The target is a phage tail assembly chaperone from Pseudomonas.

Target sequence: MNEATVFFSATTALFYDTNIYGAQLPADAVEITDELRESLLEAQSLGRQIVADKNGKPMAIERPGPTFEQQVERERFWRDSLLTRTDALVTRYRDEQDSGLMPSLTVEQYRQMQAYRFELRNWPASPNFPSIAHRPSAPTWLSDSAIAL

Starting minibinder sequence: SRATREQFDELLRELYEVYQEDGEITAEAIDEVFDQFGDDDAIRSLRERMLEKAAEVREEALLRGLGEIAGELVMLALHRVWQESYAAVIRAER

Predicted complex (target, then binder):
């Protein structure tokens, strides 16, 4: 067998095969054996994360749980997406009211949706933020809608 | 299987060649590359994941003002999806 054709880039945390990439490898690529690559990919398939050590060599570590900052970002994104998804329902209800039509939501459903949106807007200020277990609860009828969830 | 691993290698090679020639890799180009391969579950799954990821990365790059390197970012993302899928192929061979 000829020389190992596999490299690892600490910057990308990816393996590069010269049979695929030719000479166009990341500048920080370091040569590794195919046996090491396969063992690390197996570890990755079992849930571990591939990272670079101090010397730019690949190793597998236990995948960390989300950091506090990552949890905050996730919860802000979740909140924003639900406000966006319910914007259409608010607009529709108000247009129906302005037109004198029978609204697609009852007065109580509309009130519950607006109360939920208020809780969503205040979610980042909650003392329980960013705990998923304490997310504001949607009205049950909202979770049955094609556009709500 | 060994045949699936060989197809995965050839898929990444073809995608990279398109990227090298064009300086970018579009959803249409990804589809054209995959059209050259079989339609088994692993290939179909990889195709779907790559198309979805490419669209996500391209949109995000444009929103962040990174359009000049969007092609590079997409190709990197495709390589990452490929590596994650390739690890599963290796595990299944055990």
């Amino acid at each position: 067998m000829n020389e190992a054709t596999v490299f690892f880039s600490a910057t990308t945390a990816l393996f590069y095969d010269t049979n695929i990439y030719g000479a166009q490898l990341p500048a920080d690529a370091v040569e590794i054996t195919d046996e090491l690559r396969e063992s690390l990919l197996e570890a990755q398939s079992l849930g571990r994360q591939i990272v670079a050590d101090k010397n730019g060599k690949p190793m597998a570590i236990e995948r960390p749980g989300p950091t506090f900052e990552q949890q905050v970002e996730r919860e802000r994104f979740w909140r924003d997406s639900l406000l966006t998804r319910t914007d259409a329902l608010v607009t529709r209800y108000r247009d129906e009211q302005d037109s004198g039509l029978m609204p697609s939501l009852t007065v109580e459903q509309y009130r519950q949706m607006q109360a939920y949106r208020f809780e969503l807007r205040n979610w980042p200020a909650s003392p329980n933020f960013p705990s998923i277990a304490h997310r504001p609860s949607a009205p049950t009828w909202l979770s049955d809608s094609a556009i709500a969830l | 299987s060994r045949a699936t691993r060989e197809q995965f290698d050839e898929l990444l090679r073809e995608l990279y060649e398109v990227y090298q020639e064009d300086g970018e890799i579009t959803a249409e180009a990804i589809d054209e590359v995959f059209d050259q391969f079989g339609d088994d579950d692993a290939i179909r799954s990889l195709r779907e994941r790559m198309l979805e990821k490419a669209a996500e990365v391209r949109e995000e790059a444009l929103l962040r003002g990174l359009g000049e390197i969007a092609g590079e970012l997409v190709m990197l993302a495709l390589h990452r999806v490929w590596q994650e899928s390739y690890a599963a192929v290796i595990r299944a061979e055990r």

All structures and outcomes here are computed, so they are a model's predictions of binding rather than measurements.

## Mutant 1: A87V

A87V, in the binder's C-terminal loop, ranks about the same as the starting design, which remains the reference. Alanine rests against L41 and S45 on a target helix, and the bulkier valine reaches the same residues. Nearby contacts shift: binder I90 leaves target L41, while binder R91 trades target S45 for a salt bridge with target E42. The extra hydrophobic bulk seems to be tolerated without adding anything overall.

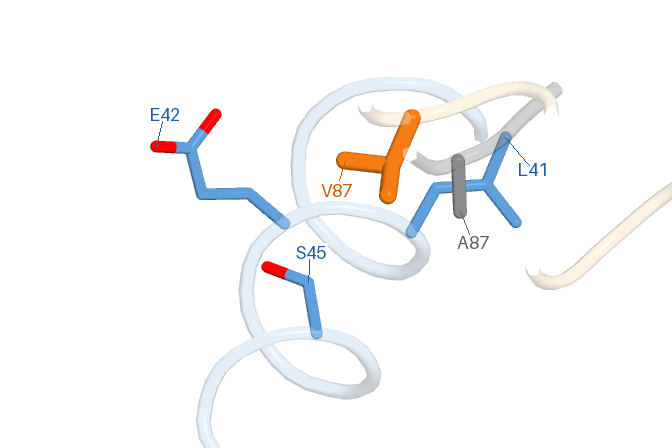
A87V beside target L41, E42 and S45, with the old side chain in gray, the new one in orange and target residues in blue. Here and below, any dashes link polar atoms that lie close in one sampled model; some don't hold up in repeat predictions, and the text doesn't count them.

## Mutant 2: Y16F

Y16F, in the binder's first helix, is a predicted gain and becomes the reference. The tyrosine lies against target Y21 and hydrogen bonds to Q24 in a target loop. Phenylalanine lacks the hydroxyl, but its ring sits against both residues. A hydrogen bond at an interface must repay the cost of stripping water from its partners, and this one may contribute less than a plain nonpolar contact.

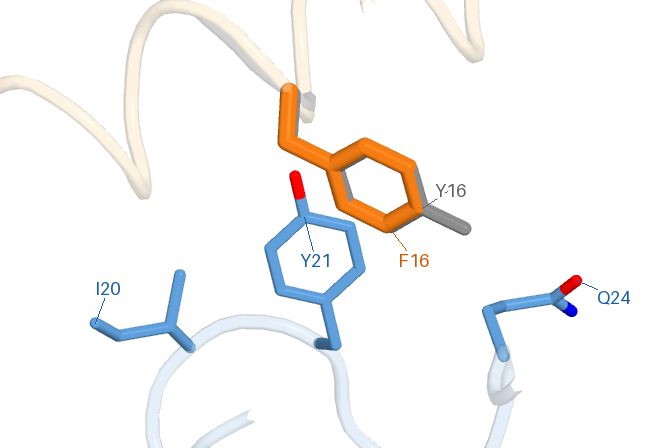
Y16F with target I20, Y21 and Q24.

## Mutant 3: Q20L

The model sees no real change with Q20L, one turn further along the first helix. In the reference, the glutamine only grazes target Q24, whereas leucine makes steady contact with it. Covering a polar loop residue with a hydrophobic side chain probably earns little here. The reference keeps Q20.

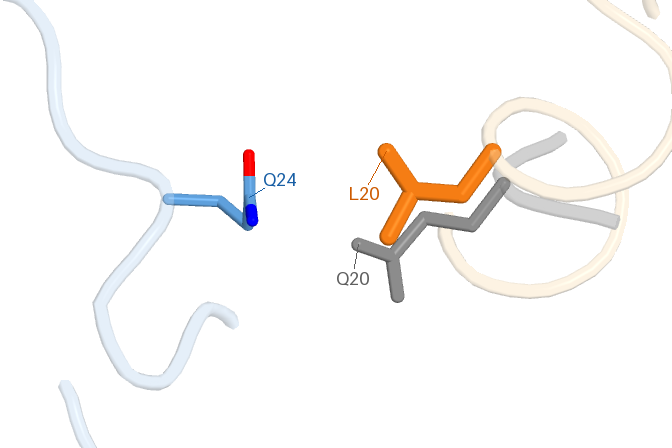
Q20L next to target Q24.

## Mutant 4: R13A, F16W, A87L

Combining R13A and F16W in the first helix with A87L in the C-terminal loop gives a large predicted loss. The binder shifts on the target. Alanine gives up the arginine's hydrogen bond to the backbone of target N19 and its contact with target I20. Tryptophan finds no steady partner where phenylalanine met target Y21 and Q24. Position 87 moves from target L41 and S45 to a different patch, N19 and I20.

A lost hydrogen bond or an oversized side chain could each disturb the fit, so no single mutation can be blamed. None is kept.

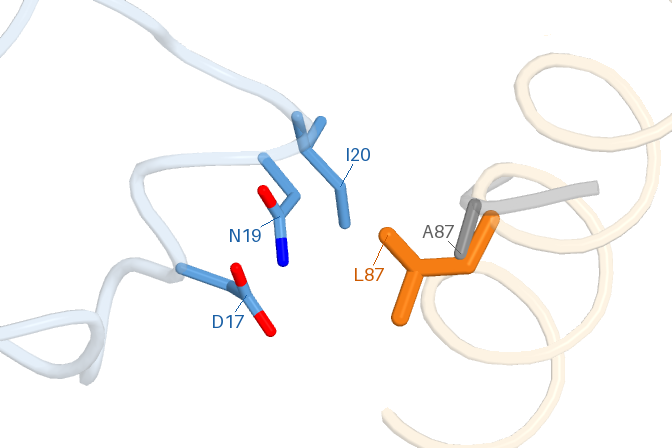
A87L with target D17, N19 and I20, the old binder laid onto the new pose.

## Mutant 5: R80M

R80M, in the binder's fourth helix, leaves the ranking essentially unchanged and is not adopted. Arginine hydrogen bonds to the backbone of target T12 and leans on L14 in the adjoining target strand. Methionine loses the bond but preserves the L14 contact. This suggests that a long nonpolar side chain can make up for the charged tip.

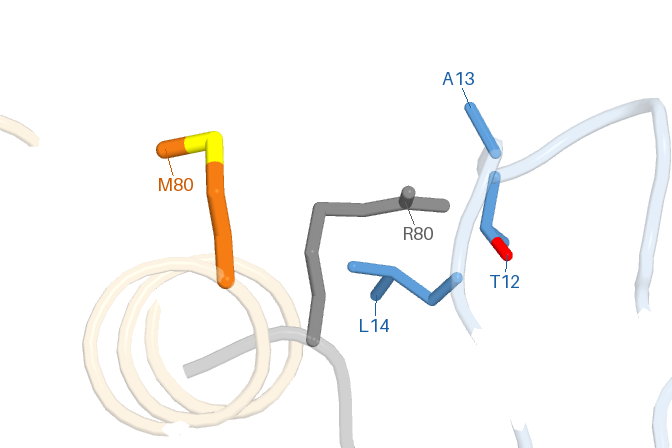
R80M near target T12, A13 and L14.

## Mutant 6: L12G, R13K, F16K

With L12G, R13K and F16K, all in the first helix, the design is far less likely to bind, by the model. No reliable placement on the target emerges, so only the old contacts can be read. Binder L12 covers target I20 and Y21, R13 engages target N19 and I20, and F16 meets target Y21 and Q24.

Glycine removes a hydrophobic side chain and tends to destabilize helices, while lysine at 16 replaces an aromatic ring with a charge. Either could matter, as could the changed hydrogen-bonding group at 13. The reference stands.

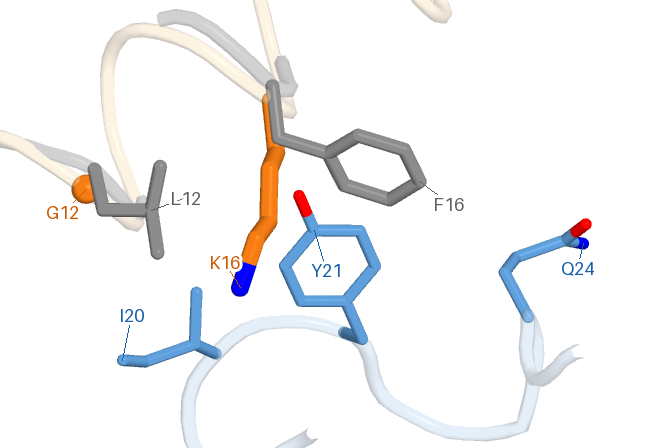
F16K and L12G with target I20, Y21 and Q24, the mutant laid onto the earlier design's pose.

## Mutant 7: L76F

L76F, in the fourth helix, is expected to hurt. Leucine and phenylalanine both touch target T12 and L14, so the contacts do not explain the difference. Possibly the rigid ring fits this spot less comfortably than the smaller, branched side chain. L76 stays.

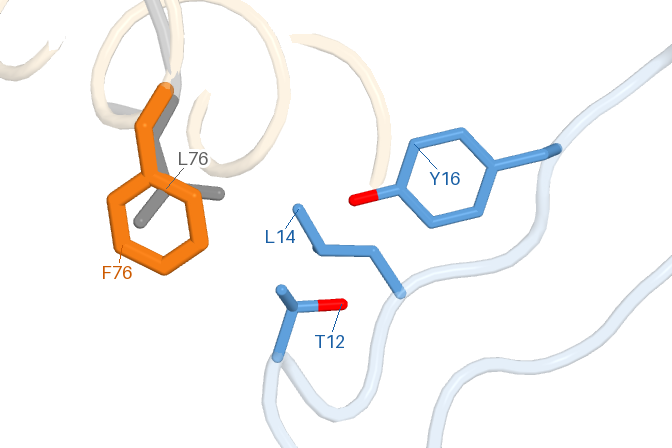
L76F beside target T12, L14 and Y16.

## Mutant 8: M75F, A87P, I90L

M75F in the fourth helix, together with A87P and I90L in the C-terminal loop, ranks better, and all three mutations enter the reference. Methionine only brushes target Y21, whereas phenylalanine settles against it, an aromatic pairing that could add useful buried surface. The loop positions let go: 87 leaves target L41 and S45, and 90 leaves target E38 and L41.

Elsewhere, binder Q83 loses its contact with target L41, but it gains a hydrogen bond to the backbone of target A13 and another from its own backbone to target Q44. Binder Q20 now hydrogen bonds to target Q24, and binder L12 slips off target Y21. The new ring is a plausible source of the gain, but so is a loop reshaped by proline, and the credit belongs to the set.

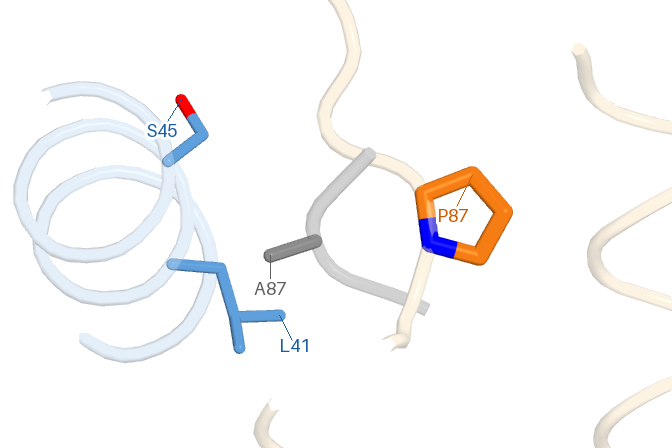
A87P with target L41 and S45.

## Mutant 9: R80Q

R80Q, in the fourth helix, is expected to be a weaker binder and is set aside. Like methionine earlier, glutamine loses the hydrogen bond to the backbone of target T12 and still touches target L14. Added contacts, from binder R13 to target I20 and from binder Q83 and P87 to target L41, do not compensate.

Since methionine was tolerated, the lost bond alone is an unlikely explanation. A polar amide may cover L14 less well than methionine or arginine's long stem, although the two mutations were made on different references.

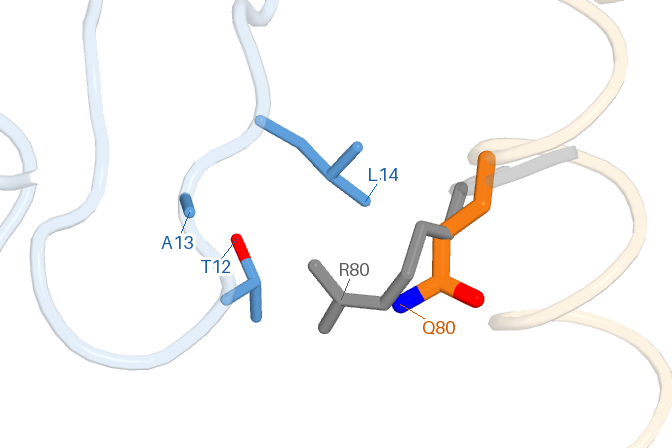
R80Q near target T12, A13 and L14.

## Mutant 10: E60Q, L73I, W82Y

A predicted loss follows from E60Q in the third helix with L73I and W82Y in the fourth. Positions 60 and 73 have no lasting contact with the target before or after. At 82, tryptophan lies against target I20, which the smaller tyrosine hardly reaches. That is the visible change, but this mutant cannot separate it from effects within the binder. The reference is unchanged.

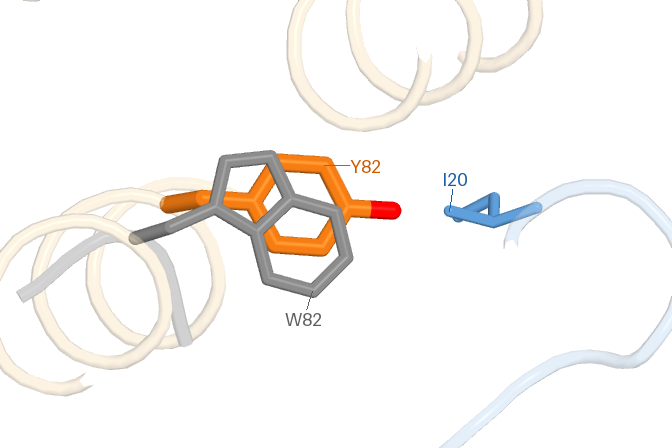
W82Y next to target I20.

## Mutant 11: S45E

S45E, in the binder's third helix, makes no appreciable difference to the prediction. Neither serine nor glutamate holds a contact with the target, so the added negative charge has no evident partner there. The serine is retained.

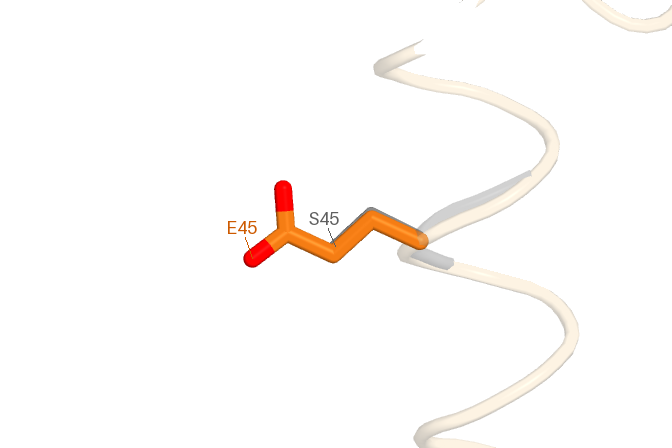
Binder mutation S45E, with no target residue close enough to be drawn.

## Mutant 12: R91H

R91H, near the end of the C-terminal loop, ranks level with the reference and is not carried forward. Arginine makes only glancing contact with target E42, while histidine forms a hydrogen bond to it. A bond from a probably mobile tail, competing with water, may be worth very little.

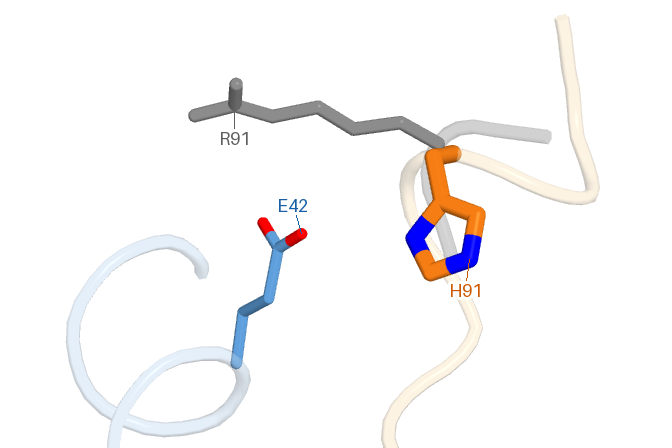
R91H beside target E42.

## Mutant 13: R13Y, Y86R, A88F

R13Y in the first helix, with Y86R and A88F in the C-terminal loop, ranks far worse, and the reference stays. The model can no longer position the binder with confidence. In the reference, binder R13 bonds to the backbone of target N19, Y86 rests on target L41, and A88 just skims target L41, E42 and S45.

Tyrosine may fail to reproduce the backbone bond, arginine brings a charge toward a hydrophobic leucine, and phenylalanine may crowd the target helix. Their separate effects are unknown.

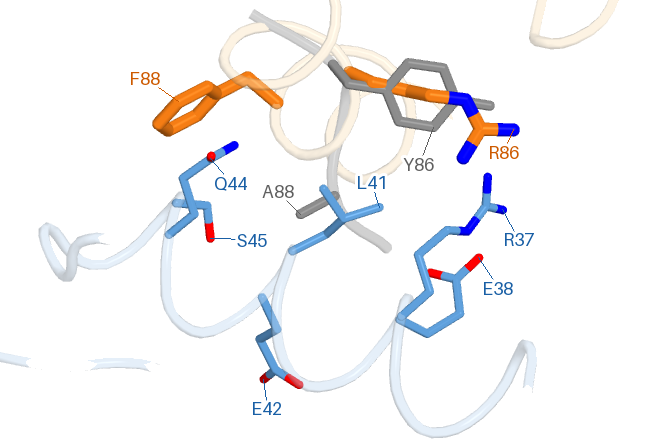
Y86R and A88F with target R37, E38, L41, E42, Q44 and S45, the mutant laid onto the earlier design's pose.

## Mutant 14: W82Y

On its own, W82Y is predicted to be about neutral. The contact with target I20 again fades to a light touch, so the full tryptophan ring appears dispensable. This mutation alone therefore does not account for the loss in mutant 10. The reference keeps W82.

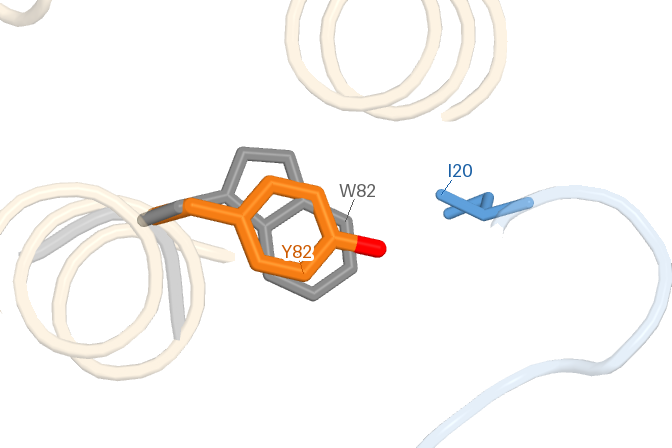
W82Y as a single mutation, with target I20.

## Mutant 15: E60Q

E60Q alone produces a large predicted loss and is dropped. The glutamate, in the third helix, has no steady target contact, yet replacing it with a neutral amide leaves the model without a dependable binding arrangement. Interface contacts do not explain this. The charge might support the binder's own fold, but mutant 10 contains the same mutation and suffers less, so the size of the effect deserves caution.

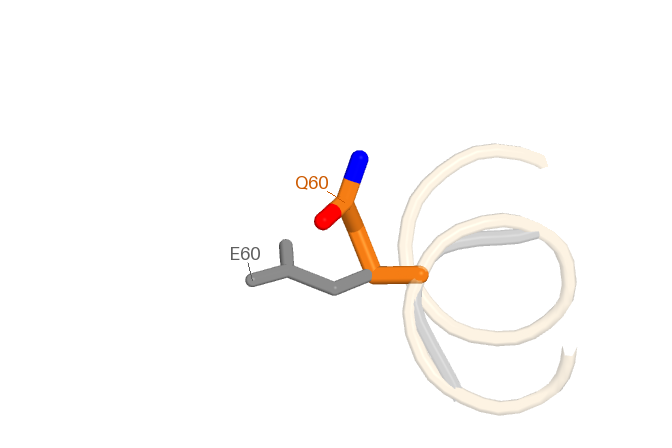
E60Q, with the mutant laid onto the earlier design's pose and no target residue close enough to be drawn.

## Mutant 16: H79L

H79L, in the fourth helix, is expected to be a much weaker binder, so the histidine stays. It nestles among target L14, Y16 and Y21 and hydrogen bonds to target Y21 and the backbone of target F15. Leucine preserves the nonpolar contacts but cannot form those bonds, and a new contact between binder P87 and target S45 is no remedy. The likely lesson is that this site needs its polar groups paired as well as its space filled.

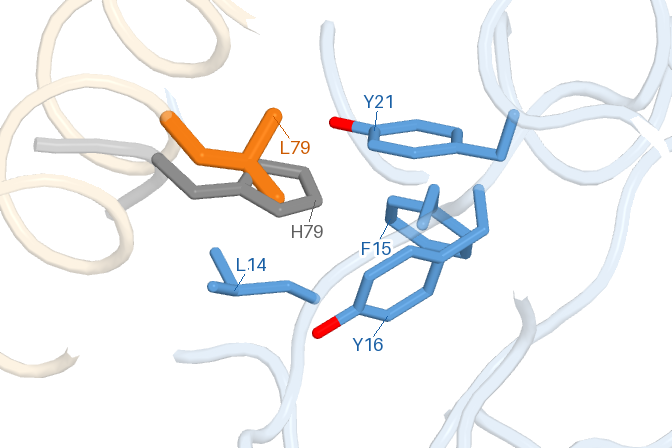
H79L among target L14, F15, Y16 and Y21.

## The final design

The best design overall is mutant 8, which carries Y16F, M75F, A87P and I90L. It ranks far better than the start, and its predicted interface is confident.

Final sequence: SRATREQFDELLRELFEVYQEDGEITAEAIDEVFDQFGDDDAIRSLRERMLEKAAEVREEALLRGLGEIAGELVFLALHRVWQESYPAVLRAER

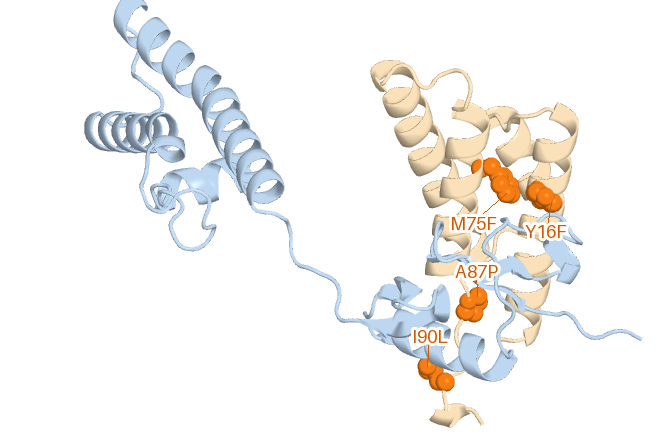
The final complex, with the target in pale blue, the binder in pale orange and side chains that differ from the start as orange spheres.

## What the target wants

The predictions favor a binder that combines hydrogen bonds to the target's backbone around T12 to F15 with nonpolar cover over target I20 and Y21. On the fourth helix, H79 has the clearest support, apparently because it both fills a site and forms hydrogen bonds. Binder Q83 also bonds to the target strand, though it was never varied. Leucine is preferred to phenylalanine at 76, and beside target L14, position 80 accepts arginine or methionine while glutamine fares worse.

Around target Y21, the model favors phenylalanine over tyrosine at binder position 16. F75 joins it there, though its benefit is seen only together with P87 and L90. Binder L12 on target I20, R13 at the target N19 backbone and Y86 on target L41 are sensible to preserve, with the caveat that they were changed only in combinations.

The substitutions tried singly at binder positions 20, 45, 82, 87 and 91 make little predicted difference. The predictions argue against a purely hydrophobic replacement for H79, against altering several contact residues of the first helix at once, and against neutralizing binder E60, even though it lies outside the modelled interface.